# Side-chain swaps in a minibinder against a dioxygenase ferredoxin

The target is the ferredoxin subunit of 3-phenylpropionate/trans-cinnamate dioxygenase from Hyphomicrobiales.

Target sequence: MTVQGEWVAACKTAALKPEEALRLDHRGRTFVVICSPEGEYFAIDGHCSHEKVHLADGIVDGDIIECPKHFGTFDYRTGESRALPACVDLRAYEVKLDGDTVFVKI

Starting binder: GWERISRRLRKALLAYLIRLIRRALARIGQADNDELFDELRAAAQRFVDSLSDRELLAIVRRVVAEGPQSRSDERAVRIMRRVLAMQ

Backbone model:
């Protein structure tokens, strides 16, 4: 039987507004939680290609987030690597709202 | 609110500065020097964090007025321009 993922509280909606990103650490892993320009919440792996710079420090622009060190871009809804420089796709995680709390399924 | 605008401007300004650092390192043959890059990035972060809101606005307005210095600056400058317009 496959173990279902765990819903982890990431932040309050008040703490993460449109076009912002926030770091989430859980059990030695790290993630970035993004609020889209439309107010929807998404989550992907937190590192681009090096652990020194976190995607939460990157720029959200439309449907992408840009790595602040290597300038790679990712579709934060799917984790897909976009424009150059080419990067390995990131994993995307399920997100839900419960009241005013954003949860990520890890 | 102003706190959200300030956060967005600081992130965009830092992204702009990081691109300048990358280009500067490339010009002196140090594009692959990750240690130097990391030191300069950390200094840029400290600089941006140390700015008052007034200083931040003055710098951002100047950057927007000059426009992007390369294609790689276009995203950061566009975001700064857009966020200033929200003020």
């Amino acid at each position: 039987m496959t173990v279902q993922g765990e819903w982890v509280a990431a932040c309050k909606t008040a703490a993460l507004k449109p076009e912002e990103a926030l770091r989430l650490d859980h059990r030695g892993r790290t993630f970035v939680v993004i609020c889209s320009p439309e107010g929807e919440y998404f989550a992907i792996d937190g590192h681009c290609s090096h652990e020194k710079v976190h995607l939460a420090d990157g720029i959200v622009d439309g449907d992408i987030i840009e790595c602040p060190k290597h300038f790679g871009t990712f579709d934060y809804r799917t984790g897909e690597s976009r424009a150059l420089p080419a990067c390995v796709d990131l994993r995307a995680y399920e997100v839900k709202l419960d009241g005013d709390t954003v949860f990520v399924k890890i | 609110g102003w706190e959200r605008i300030s956060r967005r401007l600081r992130k965009a300004l830092l992204a702009y500065l990081i691109r300048l650092i990358r280009r500067a390192l490339a010009r002196i043959g140090q594009a692959d020097n990750d240690e130097l890059f990391d030191e300069l990035r950390a200094a840029a972060q400290r600089f941006v964090d140390s700015l008052s809101d007034r200083e931040l606005l003055a710098i951002v307005r100047r950057v927007v007025a000059e426009g992007p210095q390369s294609r790689s600056d276009e995203r950061a400058v566009r975001i700064m321009r857009r966020v200033l317009a929200m003020q």

All structures and binding effects described here are predicted by computation rather than measured.

## Step 1: R4Y

Arg4, in the binder's first helix, rests against target Lys17. Consider R4Y, which is predicted to improve binding greatly and becomes the current lead. Tyrosine keeps that contact, reaches target Glu20 and hydrogen-bonds to the backbone of target Pro18, while binder Asp34 gains a salt bridge to target Lys69. A broad ring with a polar tip probably suits this patch.

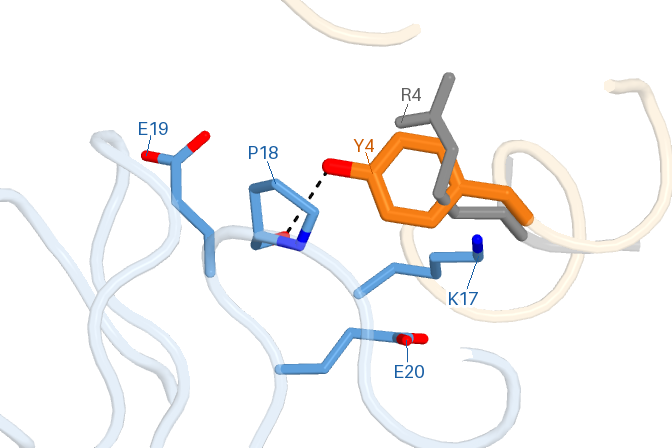
R4Y beside target Lys17, Pro18 and Glu20, with the old side chain gray, the new one orange and target residues blue. Only one of the repeated predictions is pictured each time, with dashes for its possible hydrogen bonds; only those that persist from model to model count as bonds in the text.

## Step 2: R19A

Binder Arg19, further along helix 1, forms a salt bridge with target Glu66 and touches target Phe71. In silico, R19A should leave affinity about the same, so the lead stands. Alanine still touches Phe71 but loses the bridge, which seems dispensable. Binder Arg22 also slips off Phe71.

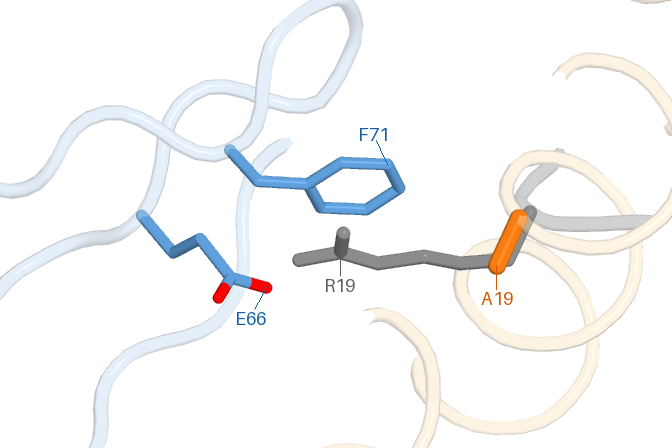
R19A with target Glu66 and Phe71.

## Step 3: R22Y

In helix 1, binder Arg22 hydrogen-bonds to the backbone of target Lys69 and lies against target Phe71. R22Y registers as a predicted regression from the current lead. Tyrosine leans on Lys69 but makes neither original interaction. Losing the Phe71 contact or the positive charge may be responsible.

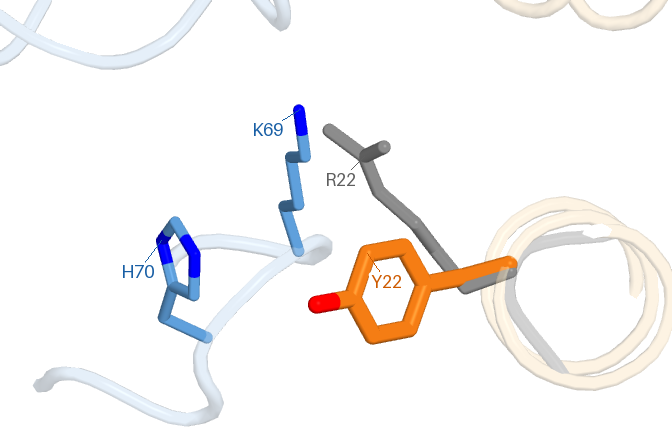
R22Y near target Lys69 and His70, with the old binder laid onto the new pose.

## Step 4: R7D

Binder Arg7, in helix 1, makes a salt bridge with target Glu20. Computed affinity following R7D turns out far lower. Aspartate puts a negative charge beside Glu20, probably turning attraction into repulsion. The bridge from binder Asp34 to target Lys69 also disappears.

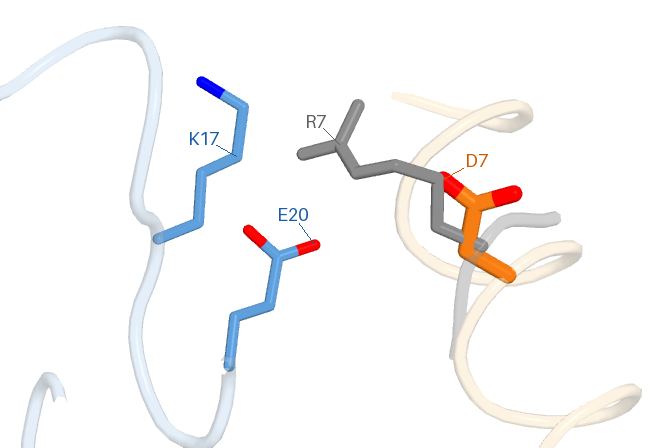
R7D with target Lys17 and Glu20.

## Step 5: R78W

Binder Arg78, in helix 4, pairs with target Asp61. Of the current lead and the R78W variant, the better predicted binder is the lead. Tryptophan finds no lasting contact, and binder Asp34 now sits near the like-charged target Glu51. Aromatic bulk apparently cannot replace the salt bridge.

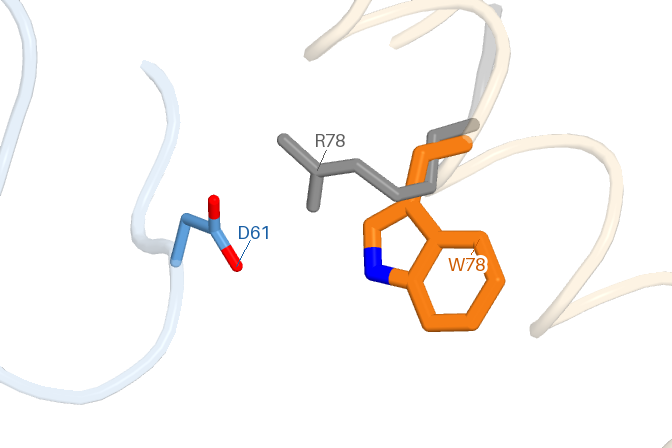
R78W with target Asp61.

## Step 6: K11N

From helix 1, binder Lys11 hydrogen-bonds to the target backbone at Ala56 and Gly58 and lies along target Asp57 and Ile59. The modelled effect of K11N on binding is strongly detrimental. Asparagine retains only the Gly58 bond, probably because it is too short to span the site.

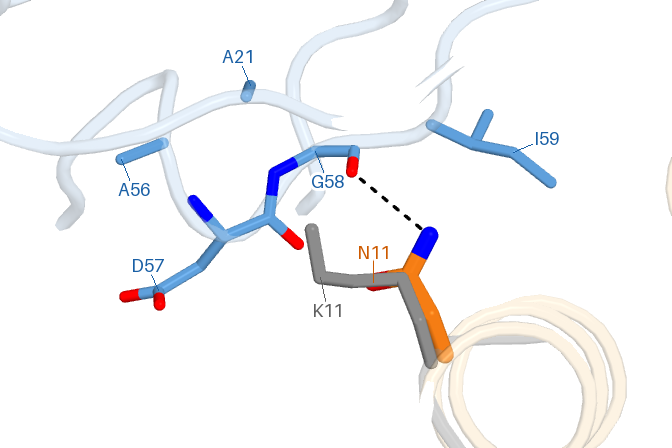
K11N with target Ala56, Asp57, Gly58 and Ile59.

## Step 7: R8N

Binder Arg8, in helix 1, presses against target Glu19 and forms a salt bridge with it. Consider R8N, which is expected to worsen binding sharply. The variant cannot be placed reliably on the target, so its contacts are unknown. A short, neutral amide presumably cannot hold Glu19 as arginine does.

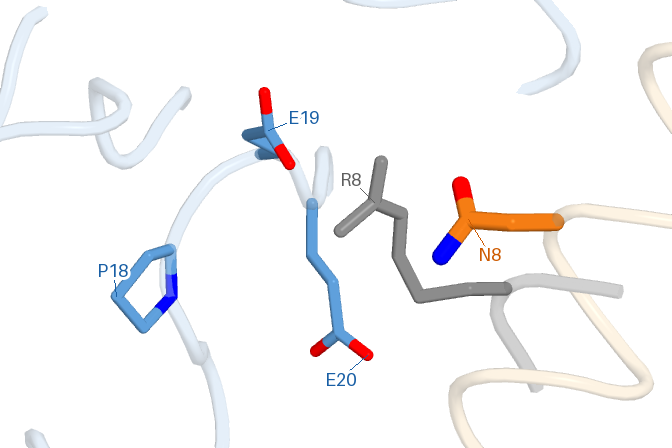
R8N with target Pro18, Glu19 and Glu20.

## Step 8: K11I

This swap puts a branched hydrocarbon in place of binder Lys11, which engages target Ala56 through Ile59. In silico, K11I should lower affinity greatly. Isoleucine only grazes that stretch. Its side chain cannot donate hydrogen bonds, which likely leaves it without a grip on the target backbone.

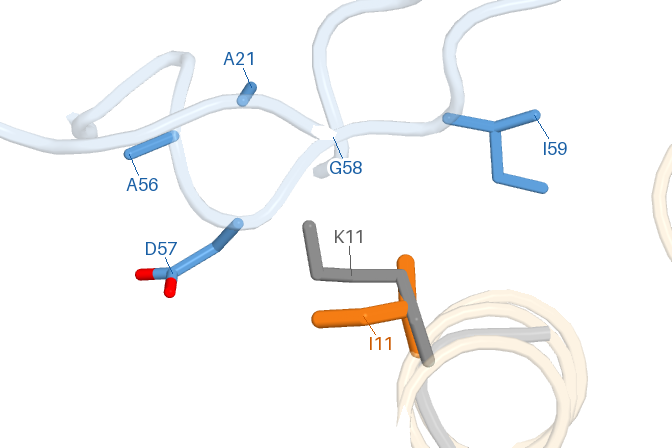
K11I with target Ala56 through Ile59.

## Step 9: K11H

Here a polar ring replaces binder Lys11, the hydrogen-bond partner of target Ala56 and Gly58. K11H comes out as a computed regression from the current lead, though milder than K11N or K11I. Histidine keeps the Gly58 bond and the contact with target Asp57, which together may limit the damage. Elsewhere, binder Arg8 reaches target Glu20, and binder Ile18 leaves target Phe71.

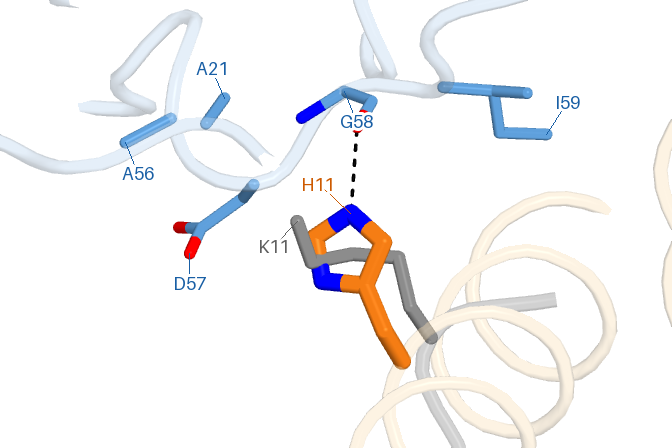
K11H beside target Ala56, Asp57, Gly58 and Ile59.

## Step 10: R7L

R7L removes the charge with which binder Arg7 holds target Glu20. Predicted affinity following the swap turns out far lower, and no dependable binding arrangement emerges. Since both leucine and aspartate fare badly, losing the salt bridge seems costly even without repulsion.

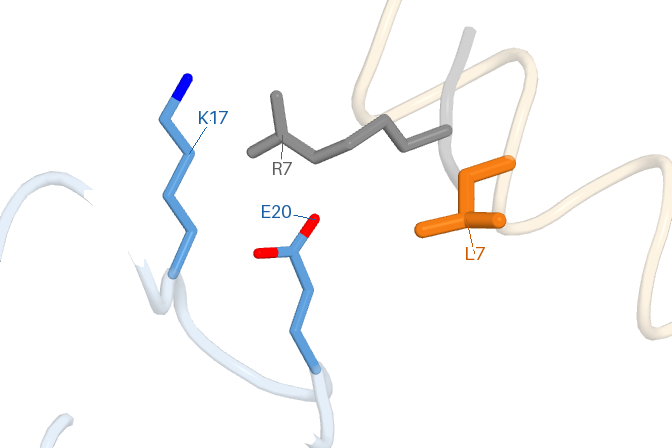
R7L with target Lys17 and Glu20.

## Step 11: A76P

Binder Ala76, in helix 4, has no persistent contact with the target. Of the current lead and the A76P variant, the better modelled binder is the variant, which takes over as lead. Proline has no stable contact either, so contacts do not explain the gain. Its rigid ring might help position binder Arg75 next door.

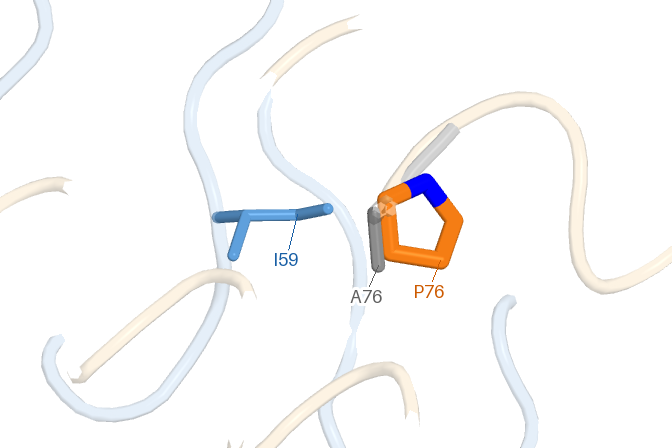
A76P with target Ile59.

## Step 12: I18A

Binder Ile18, in helix 1, sits against target Phe71. The predicted effect of I18A on binding is favorable, and the swap joins R4Y and A76P in the current lead. Alanine touches the same ring, so the cause is unclear. A smaller side chain may let the helix settle more comfortably.

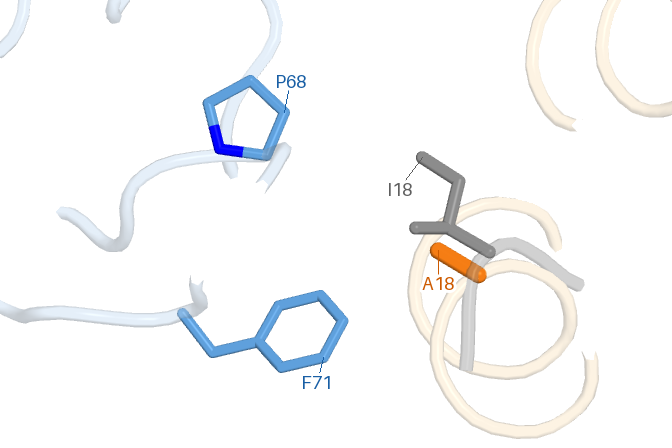
I18A with target Pro68 and Phe71.

## Step 13: R82E

Binder Arg82, in helix 4, forms a salt bridge with target Glu19. Consider R82E, which is predicted to leave binding about the same and is not kept. Glutamate makes no lasting contact. The lost bridge may be redundant, since binder Arg8 also pairs with Glu19.

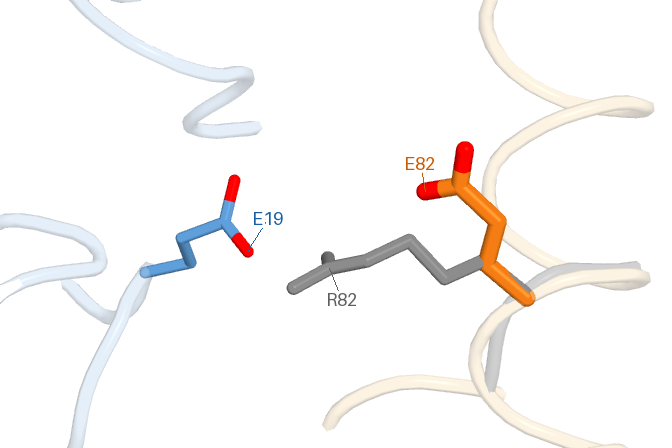
R82E with target Glu19.

## Step 14: R75M

From helix 4, binder Arg75 lies across target Ile59, Asp61 and Ile64, forming salt bridges with Asp61 and target Glu66. In silico, R75M should lower affinity. Methionine touches all the same residues but cannot form the bridges, suggesting that charge matters here beyond packing. Binder Arg22 also loses a hydrogen bond that it makes to target His70 in the current lead.

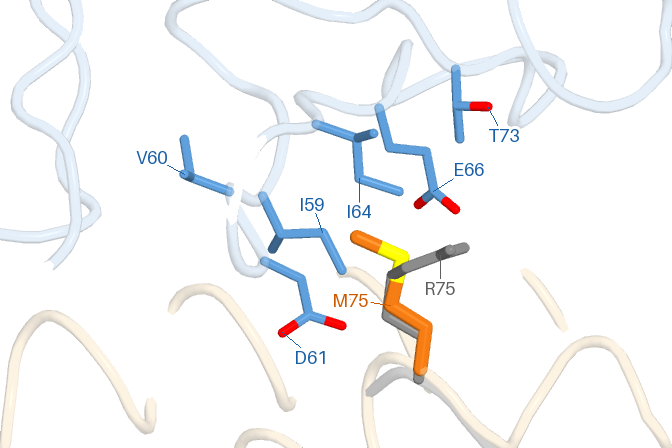
R75M with target Ile59, Asp61, Ile64 and Glu66.

## Step 15: R78V

This swap gives a small hydrophobic side chain to binder position 78, where arginine pairs with target Asp61. R78V marks a predicted regression from the current lead. Valine, like tryptophan, fails to engage the target, pointing to the lost salt bridge rather than size. The bond from binder Arg22 to target His70 is again absent.

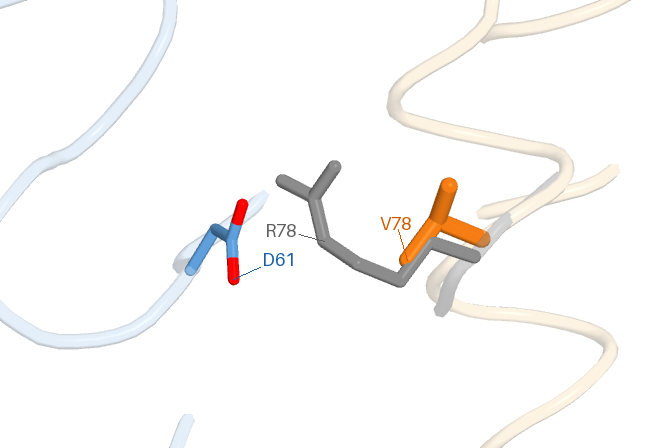
R78V with target Asp61.

## Step 16: R22K

In the current lead, binder Arg22 touches target Phe71 and hydrogen-bonds to the target's His70 and Lys69 backbone. Modelled affinity following R22K turns out essentially unchanged, and arginine stays. Lysine keeps only the Phe71 contact. Taken with R22Y, this suggests that a flexible cation against Phe71 matters more than the hydrogen bonds.

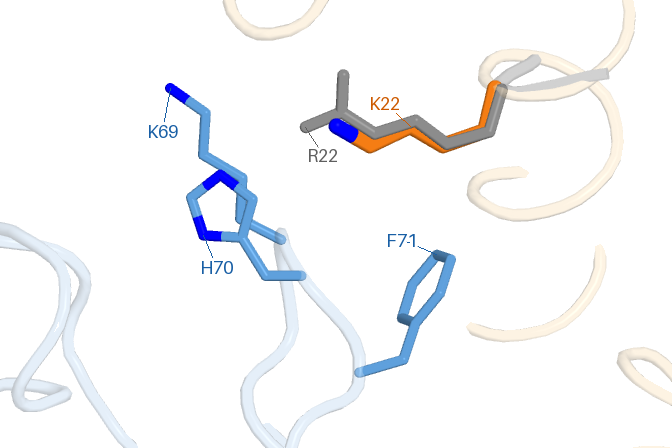
R22K with target Lys69, His70 and Phe71.

## Step 17: F37Y

Binder Phe37, in helix 2, rests on target Lys69. Of the current lead and the F37Y variant, neither is predicted to bind clearly better, so phenylalanine remains. Tyrosine keeps the contact and adds a hydrogen bond to the backbone of target Pro68. That bond may merely repay the cost of stripping water from the hydroxyl.

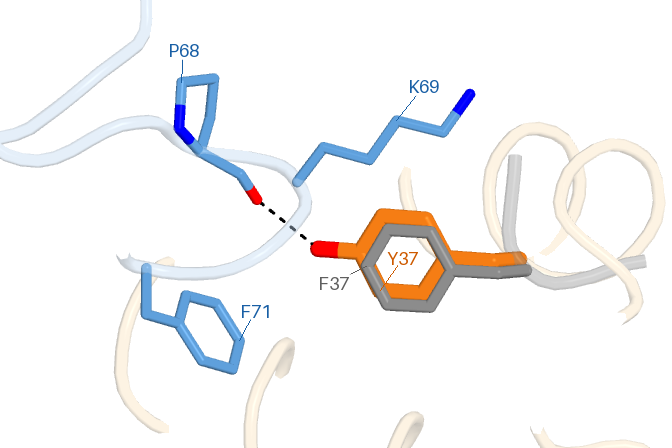
F37Y with target Pro68, Lys69 and Phe71.

## Step 18: R19H

Histidine now replaces binder Arg19, which pairs with target Glu66 and touches target Phe71. The computed effect of R19H on binding is roughly neutral, and the lead is unchanged. Histidine hydrogen-bonds to Glu66 and still touches Phe71. Binder Phe37 also reaches Phe71, while binder Arg22 releases target His70. As with alanine, the salt bridge appears optional.

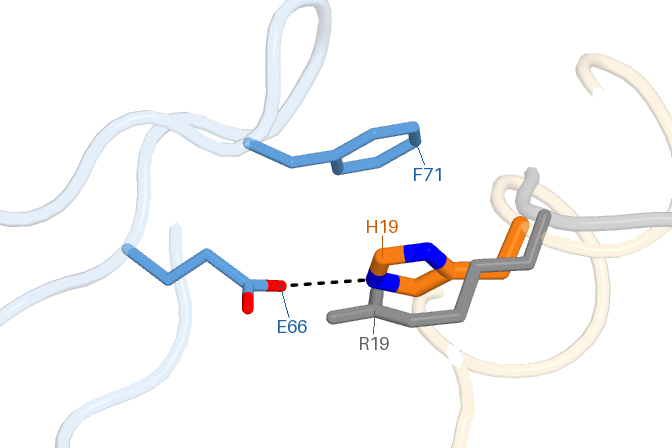
R19H with target Glu66 and Phe71.

## What the target wants from a binder

The best design of the series is R4Y/I18A/A76P, which has a confidently modelled interface and is predicted to bind far better than the start.

Final binder: GWEYISRRLRKALLAYLARLIRRALARIGQADNDELFDELRAAAQRFVDSLSDRELLAIVRRVVAEGPQSRSDERPVRIMRRVLAMQ

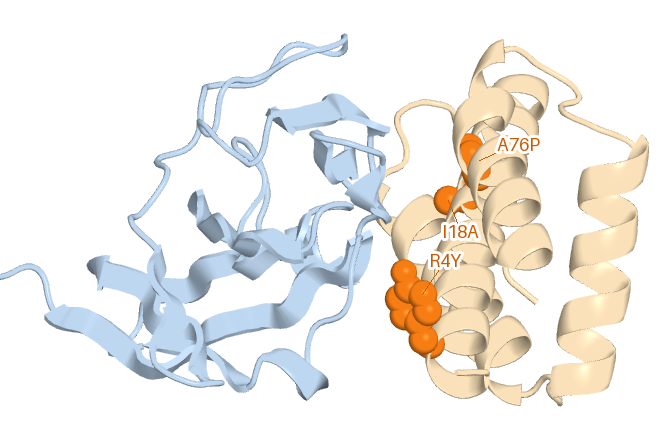
The final complex, with the target pale blue, the binder pale orange and side chains that differ from the start as orange spheres.

The predictions favor long, positive side chains from helices 1 and 4 facing this acidic surface. Binder Arg7 and Arg8, on target Glu20 and Glu19, are the most sensitive, along with binder Lys11 on the backbone of target Ala56 and Gly58. Binder Arg75 and Arg78 support them around target Asp61.

Elsewhere on the binder, the predictions favor tyrosine at position 4, a small alanine at 18 against target Phe71, and proline at 76. Position 22 accepts arginine or lysine, while positions 19, 37 and 82 tolerate the swaps tried.

The changes to avoid are an acid facing target Glu20, tyrosine at binder position 22, and neutral replacements for the key cations. A contact alone is a poor guide to value, since some salt bridges can be lost, and a hydrogen bond added, with little change in predicted binding.